Our target is HB, from Eubacteriales, a small protein of the bacterial histone-like family. The site we are looking at runs across two of its helices and onto a neighbouring strand and loops, and it mixes hydrophobic side chains with polar and charged ones.

Here is the target's sequence: MNKTELIAAVAEDVGVGKKDTEQVLNAFFSTVQETLKQNDKVQIPGFGSFEVRERAARTGRNPHTGETIEIAAAKVPAFKPEKGLKDAIQ

And here is the starting design, a minibinder of 64 residues: SNKEEQERALPELLQKSQAKAYKSIYEEAEEEGYSEATVKKKIEAADKIFAKLFKDMVEGIKNQ

Backbone model:
């Protein structure tokens, strides 16, 4: 299911137009993104949470040359599912 | 604790998401020249979508 199909499914379930549904879903996802940019979590009870995790800077090695490779620290968005979602997909 | 935090977080997520949706609708109305009746219909559609989405999330909490 892509974004277009998701919009259509929600629009049908609620009984509203696809354009209005897209506009609302975009606002919702924008809210999630802005919250994560502030390093805050988005908690969705019974479903899961979106959070930002930090990966420390580290070193690796090129397996062909043996050279040390520097891997910069990064922030990574992550989803932490709750029991309710895990149970629902059984 | 976590359940209480989750219950407080859901209304905040809803309020912020609704504010963005309404702002988007009003901005589109100014650009496209929508009538007040058209704007009202778009607001009502948004309210229905948010009500459905957040009702299911609240029911998920109660069924845990």
């Amino acid at each position: 299911m892509n974004k277009t199909e998701l919009i259509a499914a929600v629009a049908e379930d609620v009984g509203v137009g696809k354009k209005d549904t897209e506009q609302v879903l975009n606002a919702f996802f924008s809210t999630v993104q802005e919250t994560l940019k502030q390093n805050d979590k988005v908690q969705i009870p019974g479903f899961g949470s979106f959070e930002v995790r930090e990966r420390a800077a580290r070193t690796g090695r090129n397996p062909h040359t043996g050279e040390t490779i520097e891997i910069a620290a990064a922030k990574v968005p992550a989803f932490k599912p709750e029991k309710g979602l895990k149970d629902a997909i059984q | 604790s976590n359940k209480e935090e989750q219950e407080r977080a859901l209304p905040e997520l809803l309020q912020k998401s609704q504010a963005k949706a309404y702002k988007s609708i009003y901005e589109e109305a100014e650009e496209e020249g929508y009538s007040e009746a058209t704007v009202k219909k778009k607001i009502e559609a948004a309210d229905k979508i948010f009500a459905k989405l957040f009702k299911d999330m609240v029911e998920g909490i109660k069924n845990q």

Every structure here, and every gain, loss or tie, comes from computation rather than measurement.

The binder starts with two helices against the target. From the first, Leu13 rests on target Phe28 and Val42, and Lys20 pairs with target Glu34. From the second, Ile49 lies against target Val16, Thr21 and Val24. We compare each mutant with the baseline, meaning the best design so far.

We begin with K41R and I49L, both in the second helix. Relative to the baseline, this mutant is predicted to bind better. Lys41 has no lasting partner, whereas Arg41 forms a salt bridge with target Asp20. Leu49 keeps the isoleucine's contacts and adds target Val14. Either change could be responsible, and both go into the baseline.

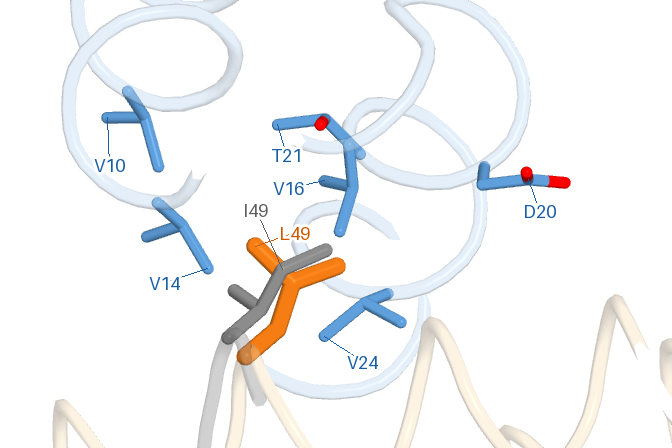
I49L is shown with the old side chain in gray, the new one in orange, and target residues, including Val14, Val16, Thr21 and Val24, in blue. These views use one predicted model apiece and draw its polar contacts as dashes; only those that persist from model to model count as bonds in the text.

Next come L13N and F50Q. This mutant's predicted affinity for the target falls sharply. In the baseline, Leu13 covers target Phe28 and Val42, and Phe50 covers target Val24; the mutant cannot be placed reliably. Putting polar amides at hydrophobic contacts on both helices probably costs too much packing, though we cannot divide the blame.

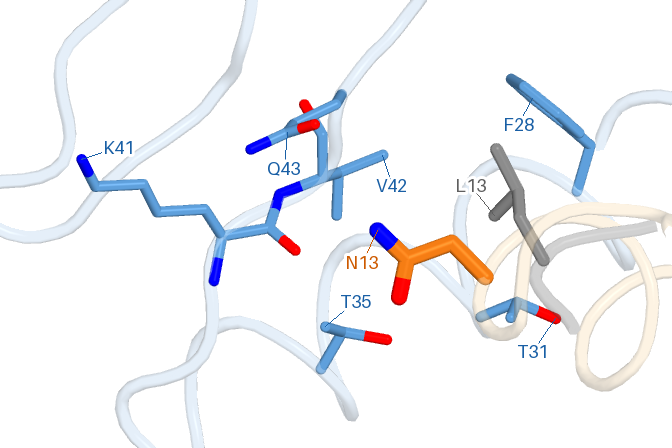
L13N is overlaid on the baseline pose, near target Phe28, Thr31 and Val42.

Now take L49M alone. The computed call is far worse. Leu49 nestles among target Val14, Val16, Thr21 and Val24, and with methionine no dependable arrangement emerges. Methionine is hydrophobic too, so greasiness seems insufficient: this patch may prefer a compact, branched side chain to a long, flexible one.

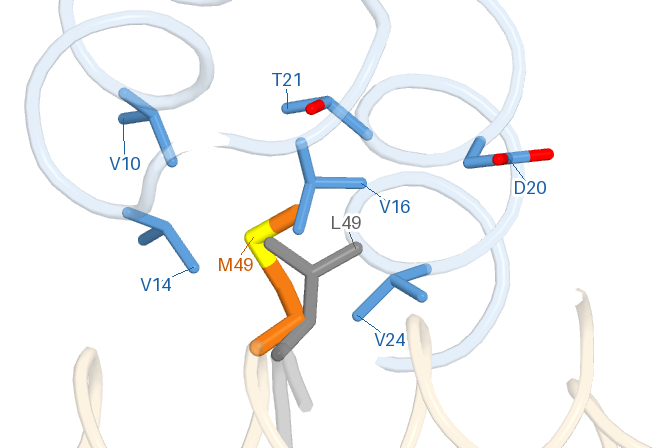
L49M appears among target Val14, Val16, Thr21 and Val24.

At the same position we have L49R. Its modelled binding falls far short of the baseline's. We get no trustworthy structure in place of the leucine's packing. Target Asp20 is nearby, but arginine would presumably have to push its charge among valines, giving up water with little in return.

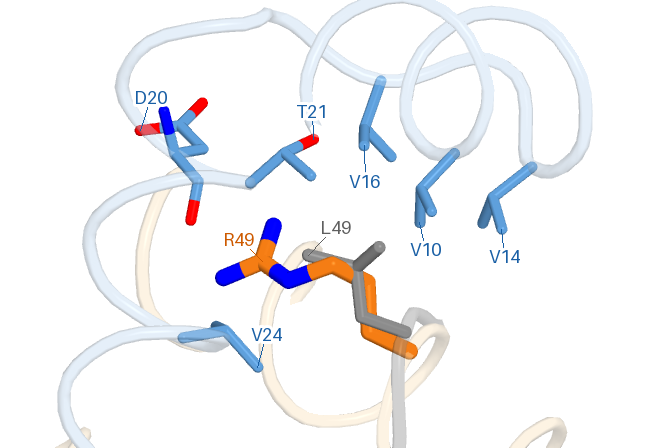
L49R is overlaid on the baseline pose, beside target Val16, Asp20 and Val24.

Under A21S and L49E together, the interface is expected to become much weaker. Binder Ala21 only grazes target Ala27, while Leu49 sits well into the valine patch, and the mutant's placement is uncertain. Burying a carboxylate is the likelier problem, although the serine is not tested separately.

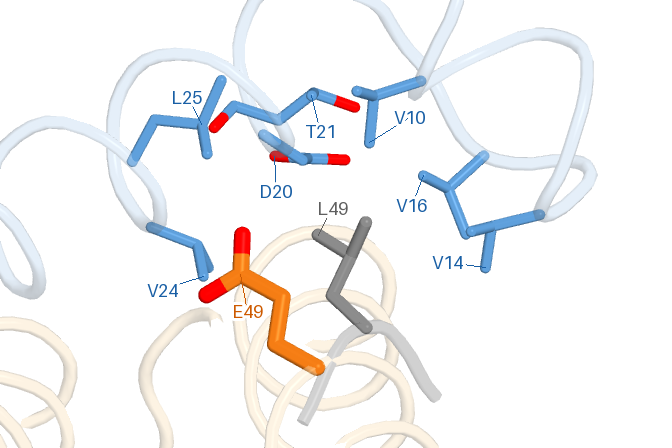
L49E is overlaid on the baseline pose, with target Val14, Val16, Asp20 and Val24.

What about L49Y? Relative to the baseline, it is predicted to bind far worse. The leucine's contacts again give way to a complex we cannot trust. My reading is that a broad, rigid ring tipped with a hydroxyl fits poorly in a space that accommodates leucine.

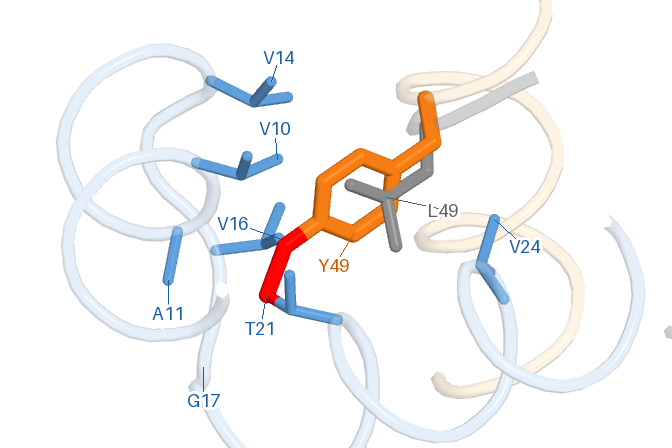
L49Y is drawn with target Val10, Val14, Val16 and Thr21.

We move to the first helix for L14I and A21D. Predicted affinity decreases. Leu14 has no steady partner here, and Ile14 just brushes target Phe28. Asp21 presses on target Val24 and Ala27, where alanine hardly reaches Ala27, and binder Ser24 loses its hydrogen bond to target Gln23. Notice that more contact need not help: a charge against nonpolar side chains may well be a cost, though the isoleucine could contribute too.

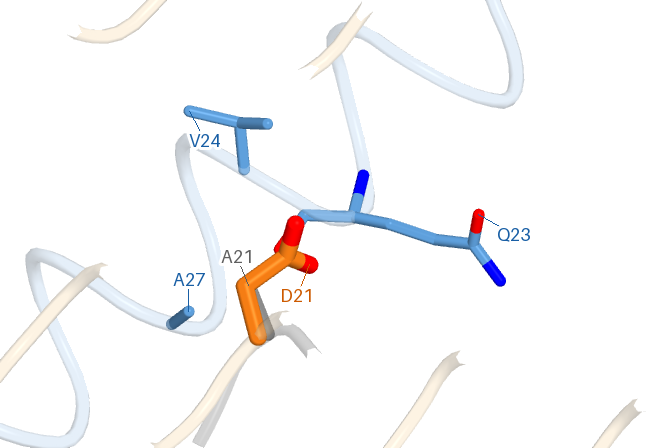
A21D faces target Gln23, Val24 and Ala27.

Back on the second helix, we try L53F. The computed call is better. Leu53 makes no consistent contact with the target, but Phe53 reaches target Val10. This substitution comes alone, so it earns the credit, and the larger ring plausibly extends the hydrophobic interface. Phe53 joins the baseline.

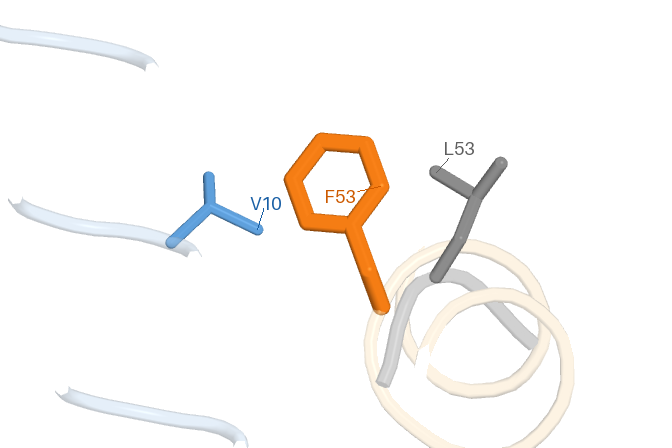
L53F is shown beside target Val10, with the earlier binder overlaid on the new pose.

The next mutant combines L49R with K52D. Its predicted binding underperforms the baseline by a wide margin. Leu49 and Lys52 both lean on target Val14, and neither replacement can be located with confidence. We have seen L49R do this much damage alone, so we learn little about the aspartate.

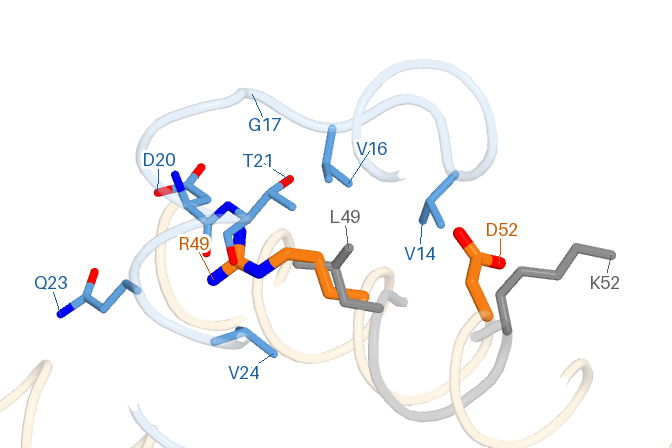
L49R and K52D are overlaid on the baseline pose, near target Val14, Val16 and Asp20.

Under K40E and F53L, the modelled interface becomes weaker. Binder position 40 has no stable target contact as either lysine or glutamate. At position 53, leucine touches target Phe28 but gives up Val10. This agrees with the earlier gain from phenylalanine, although the charge reversal may also matter.

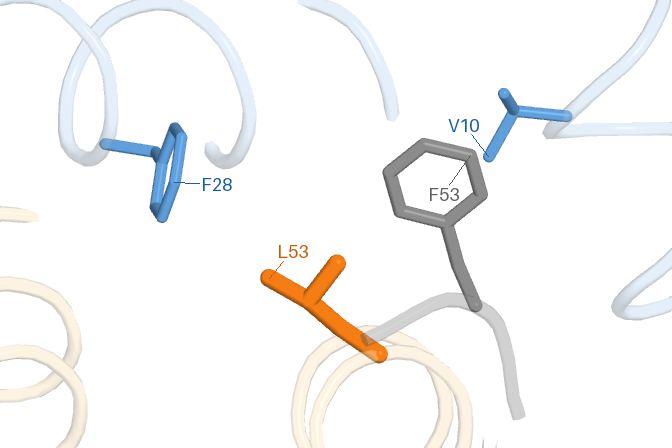
F53L is shown with target Val10 and Phe28.

Now consider K20H and S24Q, on the first helix. Relative to the baseline, the pair is expected to bind far worse. Lys20 lies along target Ala27, Ser30 and Thr31 and ends in a salt bridge with Glu34, while Ser24 hydrogen-bonds to target Gln23. The mutant has no reliable binding geometry. Histidine, shorter and mostly neutral, may not replace the lysine, and glutamine may crowd the serine's spot.

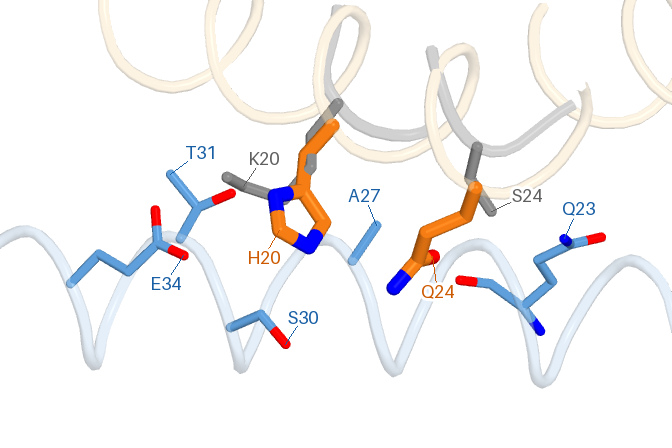
K20H and S24Q lie opposite target Gln23, Ala27, Ser30, Thr31 and Glu34.

Staying on that helix, we have L13R and I25L. Computed affinity drops steeply. Leu13 sits against target Phe28, Val42 and Ile44, whereas Ile25 merely skims target Gln23. With no credible placement for the mutant, we can only infer a cause, and a charge in that hydrophobic cluster is more suspect than the conservative swap at the edge.

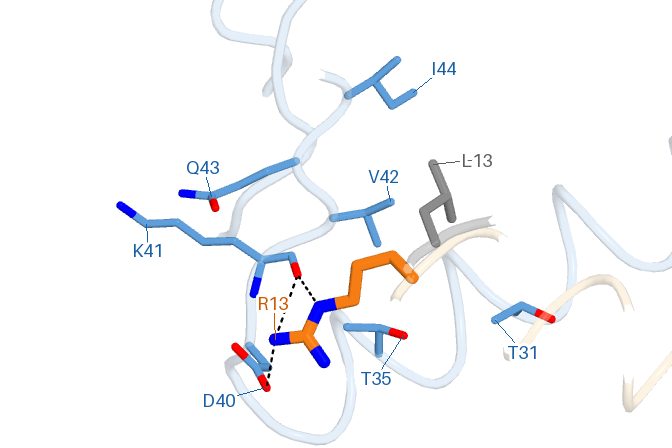
L13R is drawn near target Thr31, Val42 and Ile44.

Then come S17A and K20E. The predicted call is worse. Ala17 keeps the serine's contact with target Phe28 and adds Thr31. Glu20 holds on to target Ala27 but loses Ser30, Thr31 and the salt bridge to Glu34, and binder Ile61 slips off target Gly46. Turning an attractive charge into a repulsive one is a reasonable explanation, but neither substitution is isolated.

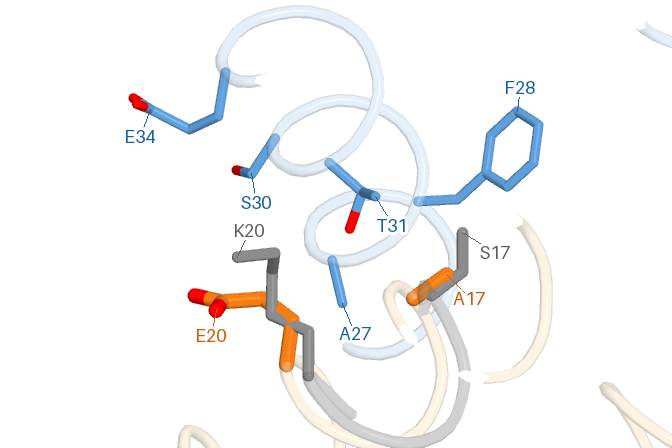
K20E and S17A appear with target Ala27, Phe28, Thr31 and Glu34.

Our next pair is P11K and D47N, one on each helix. In the prediction, this mutant's binding outperforms the baseline. Neither position holds a steady target contact, before or after. Elsewhere, binder Lys48 gains packing against target Val14 and a hydrogen bond to its backbone, while binder Ile61 loses target Gly46. Direct contacts do not explain the gain; perhaps removing a proline steadies the first helix. We carry both substitutions forward.

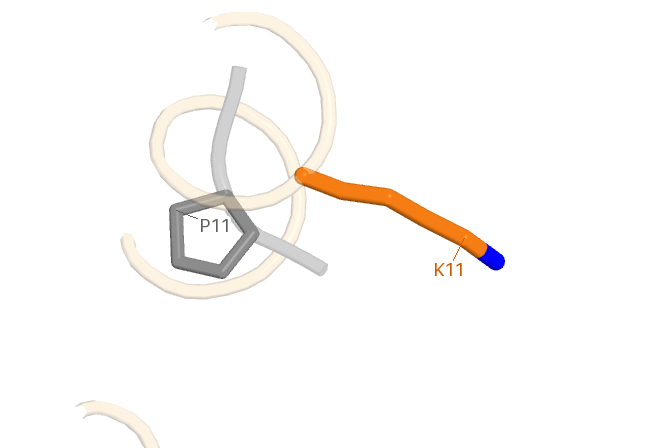
P11K is shown with no target residue close enough to draw.

Under Q6V and L14M, the interface is predicted to become weaker. Val6 keeps the glutamine's contact with target Pro45 and adds Gln43. Met14 rests on target Phe28, as Leu14 now does in the baseline. Binder Phe53 also gains target Leu25, binder Ser24 gains a backbone hydrogen bond with target Gln23, and binder Asp56 no longer sits near the like charge of target Asp13. All that looks favorable, so the contacts leave this loss unexplained.

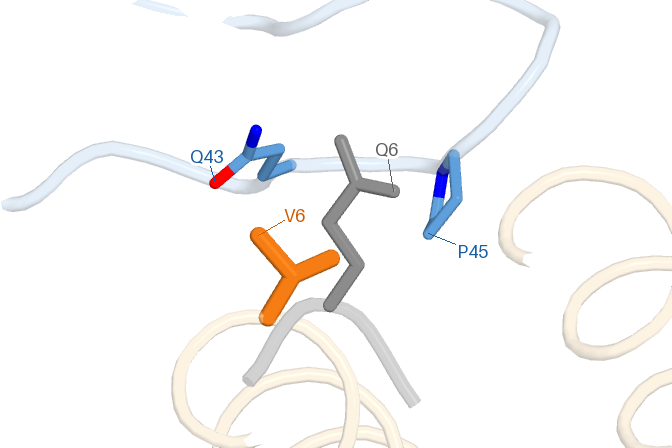
Q6V sits beside target Gln43 and Pro45.

Now we put the original isoleucine back, with L49I. Relative to the baseline, it is predicted to bind about the same. Both isomers touch target Val14, Val16, Thr21 and Val24. Binder Lys48 loses its hydrogen bond to the target backbone, while Ser24 and Phe53 gain contact with target Gln23 and Leu25, respectively. The tie hints that K41R drove our first gain, though the background has changed since. The baseline keeps leucine.

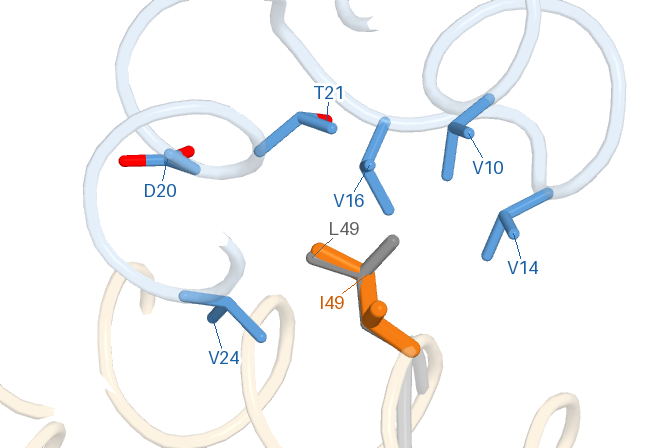
L49I is surrounded by target Val14, Val16, Thr21 and Val24.

Just along the helix are F50P and K52A. This mutant's expected affinity decreases greatly. Phe50 normally meets target Val24, and Lys52 both lies on target Val14 and pairs with Asp13; their replacements yield no convincing complex. Beyond those losses, proline lacks the backbone hydrogen a helix needs, so it may distort the segment carrying Leu49 and Phe53.

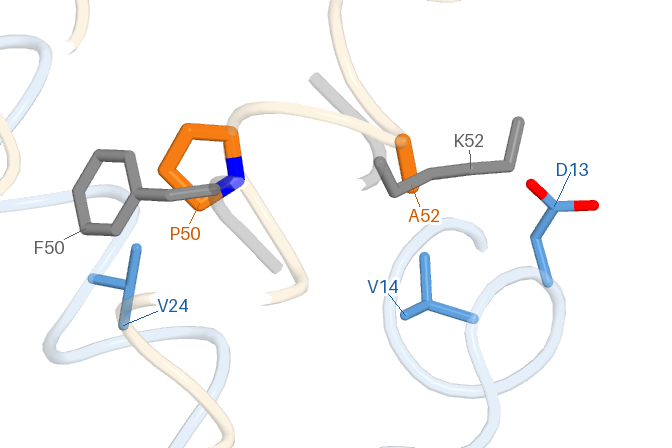
K52A and F50P are shown with target Asp13, Val14 and Val24.

Take K20R, on the first helix. The computed call is no real difference. Arg20 keeps target Ala27 and Ser30 but loses Thr31 and the salt bridge to Glu34. That particular bridge therefore seems dispensable, at least when the side chain stays long and positive. The baseline retains lysine.

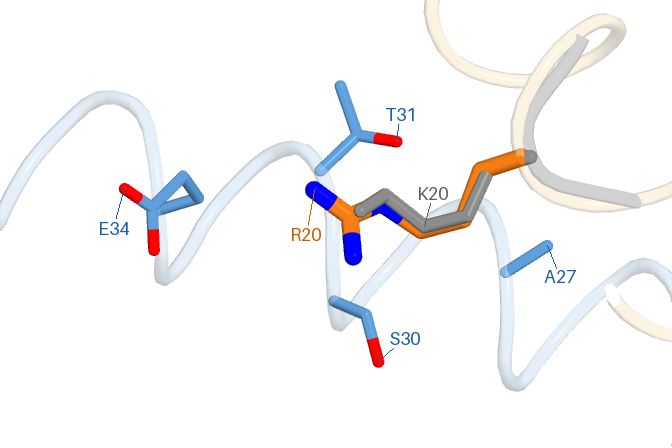
K20R faces target Ala27, Ser30, Thr31 and Glu34.

The best design overall thus carries P11K, K41R, D47N, I49L and L53F. It is predicted to bind far better than the start, and its interface is modelled with confidence.

Here is its sequence: SNKEEQERALKELLQKSQAKAYKSIYEEAEEEGYSEATVKRKIEAANKLFAKFFKDMVEGIKNQ

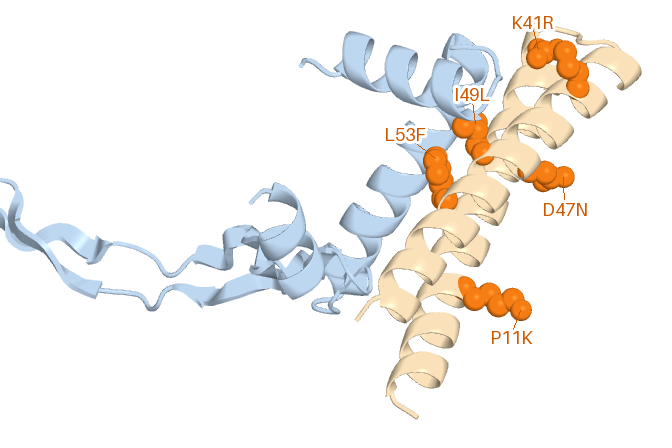
The whole final complex shows the target in pale blue, the binder in pale orange, and the side chains that differ from the start as orange spheres.

So what does this target want from a binder? The predictions favor well-fitted hydrophobic side chains on two patches. The clearest case is binder position 49, where leucine or isoleucine suits target Val14, Val16, Thr21 and Val24. Beside it, phenylalanine is preferred to leucine at position 53, where it reaches target Val10, and Phe50 covers target Val24. On the other patch, binder Leu13 lies on target Phe28 and Val42. The support for Leu13 and Phe50 is less direct, because they change only in paired substitutions.

Around those patches, the predictions favor positive side chains facing the target's acids: lysine or arginine at binder position 20 near target Glu34, Arg41 by target Asp20, and, more tentatively, Lys52 by target Asp13. The favored design also keeps small residues at binder positions 21 and 24, and no longer has a proline at 11.

What they argue against is methionine, tyrosine or a charge at binder position 49, and probably also polar residues at 13 and 50, acids at 20 and 21, and a proline within the helix that faces the target's valines.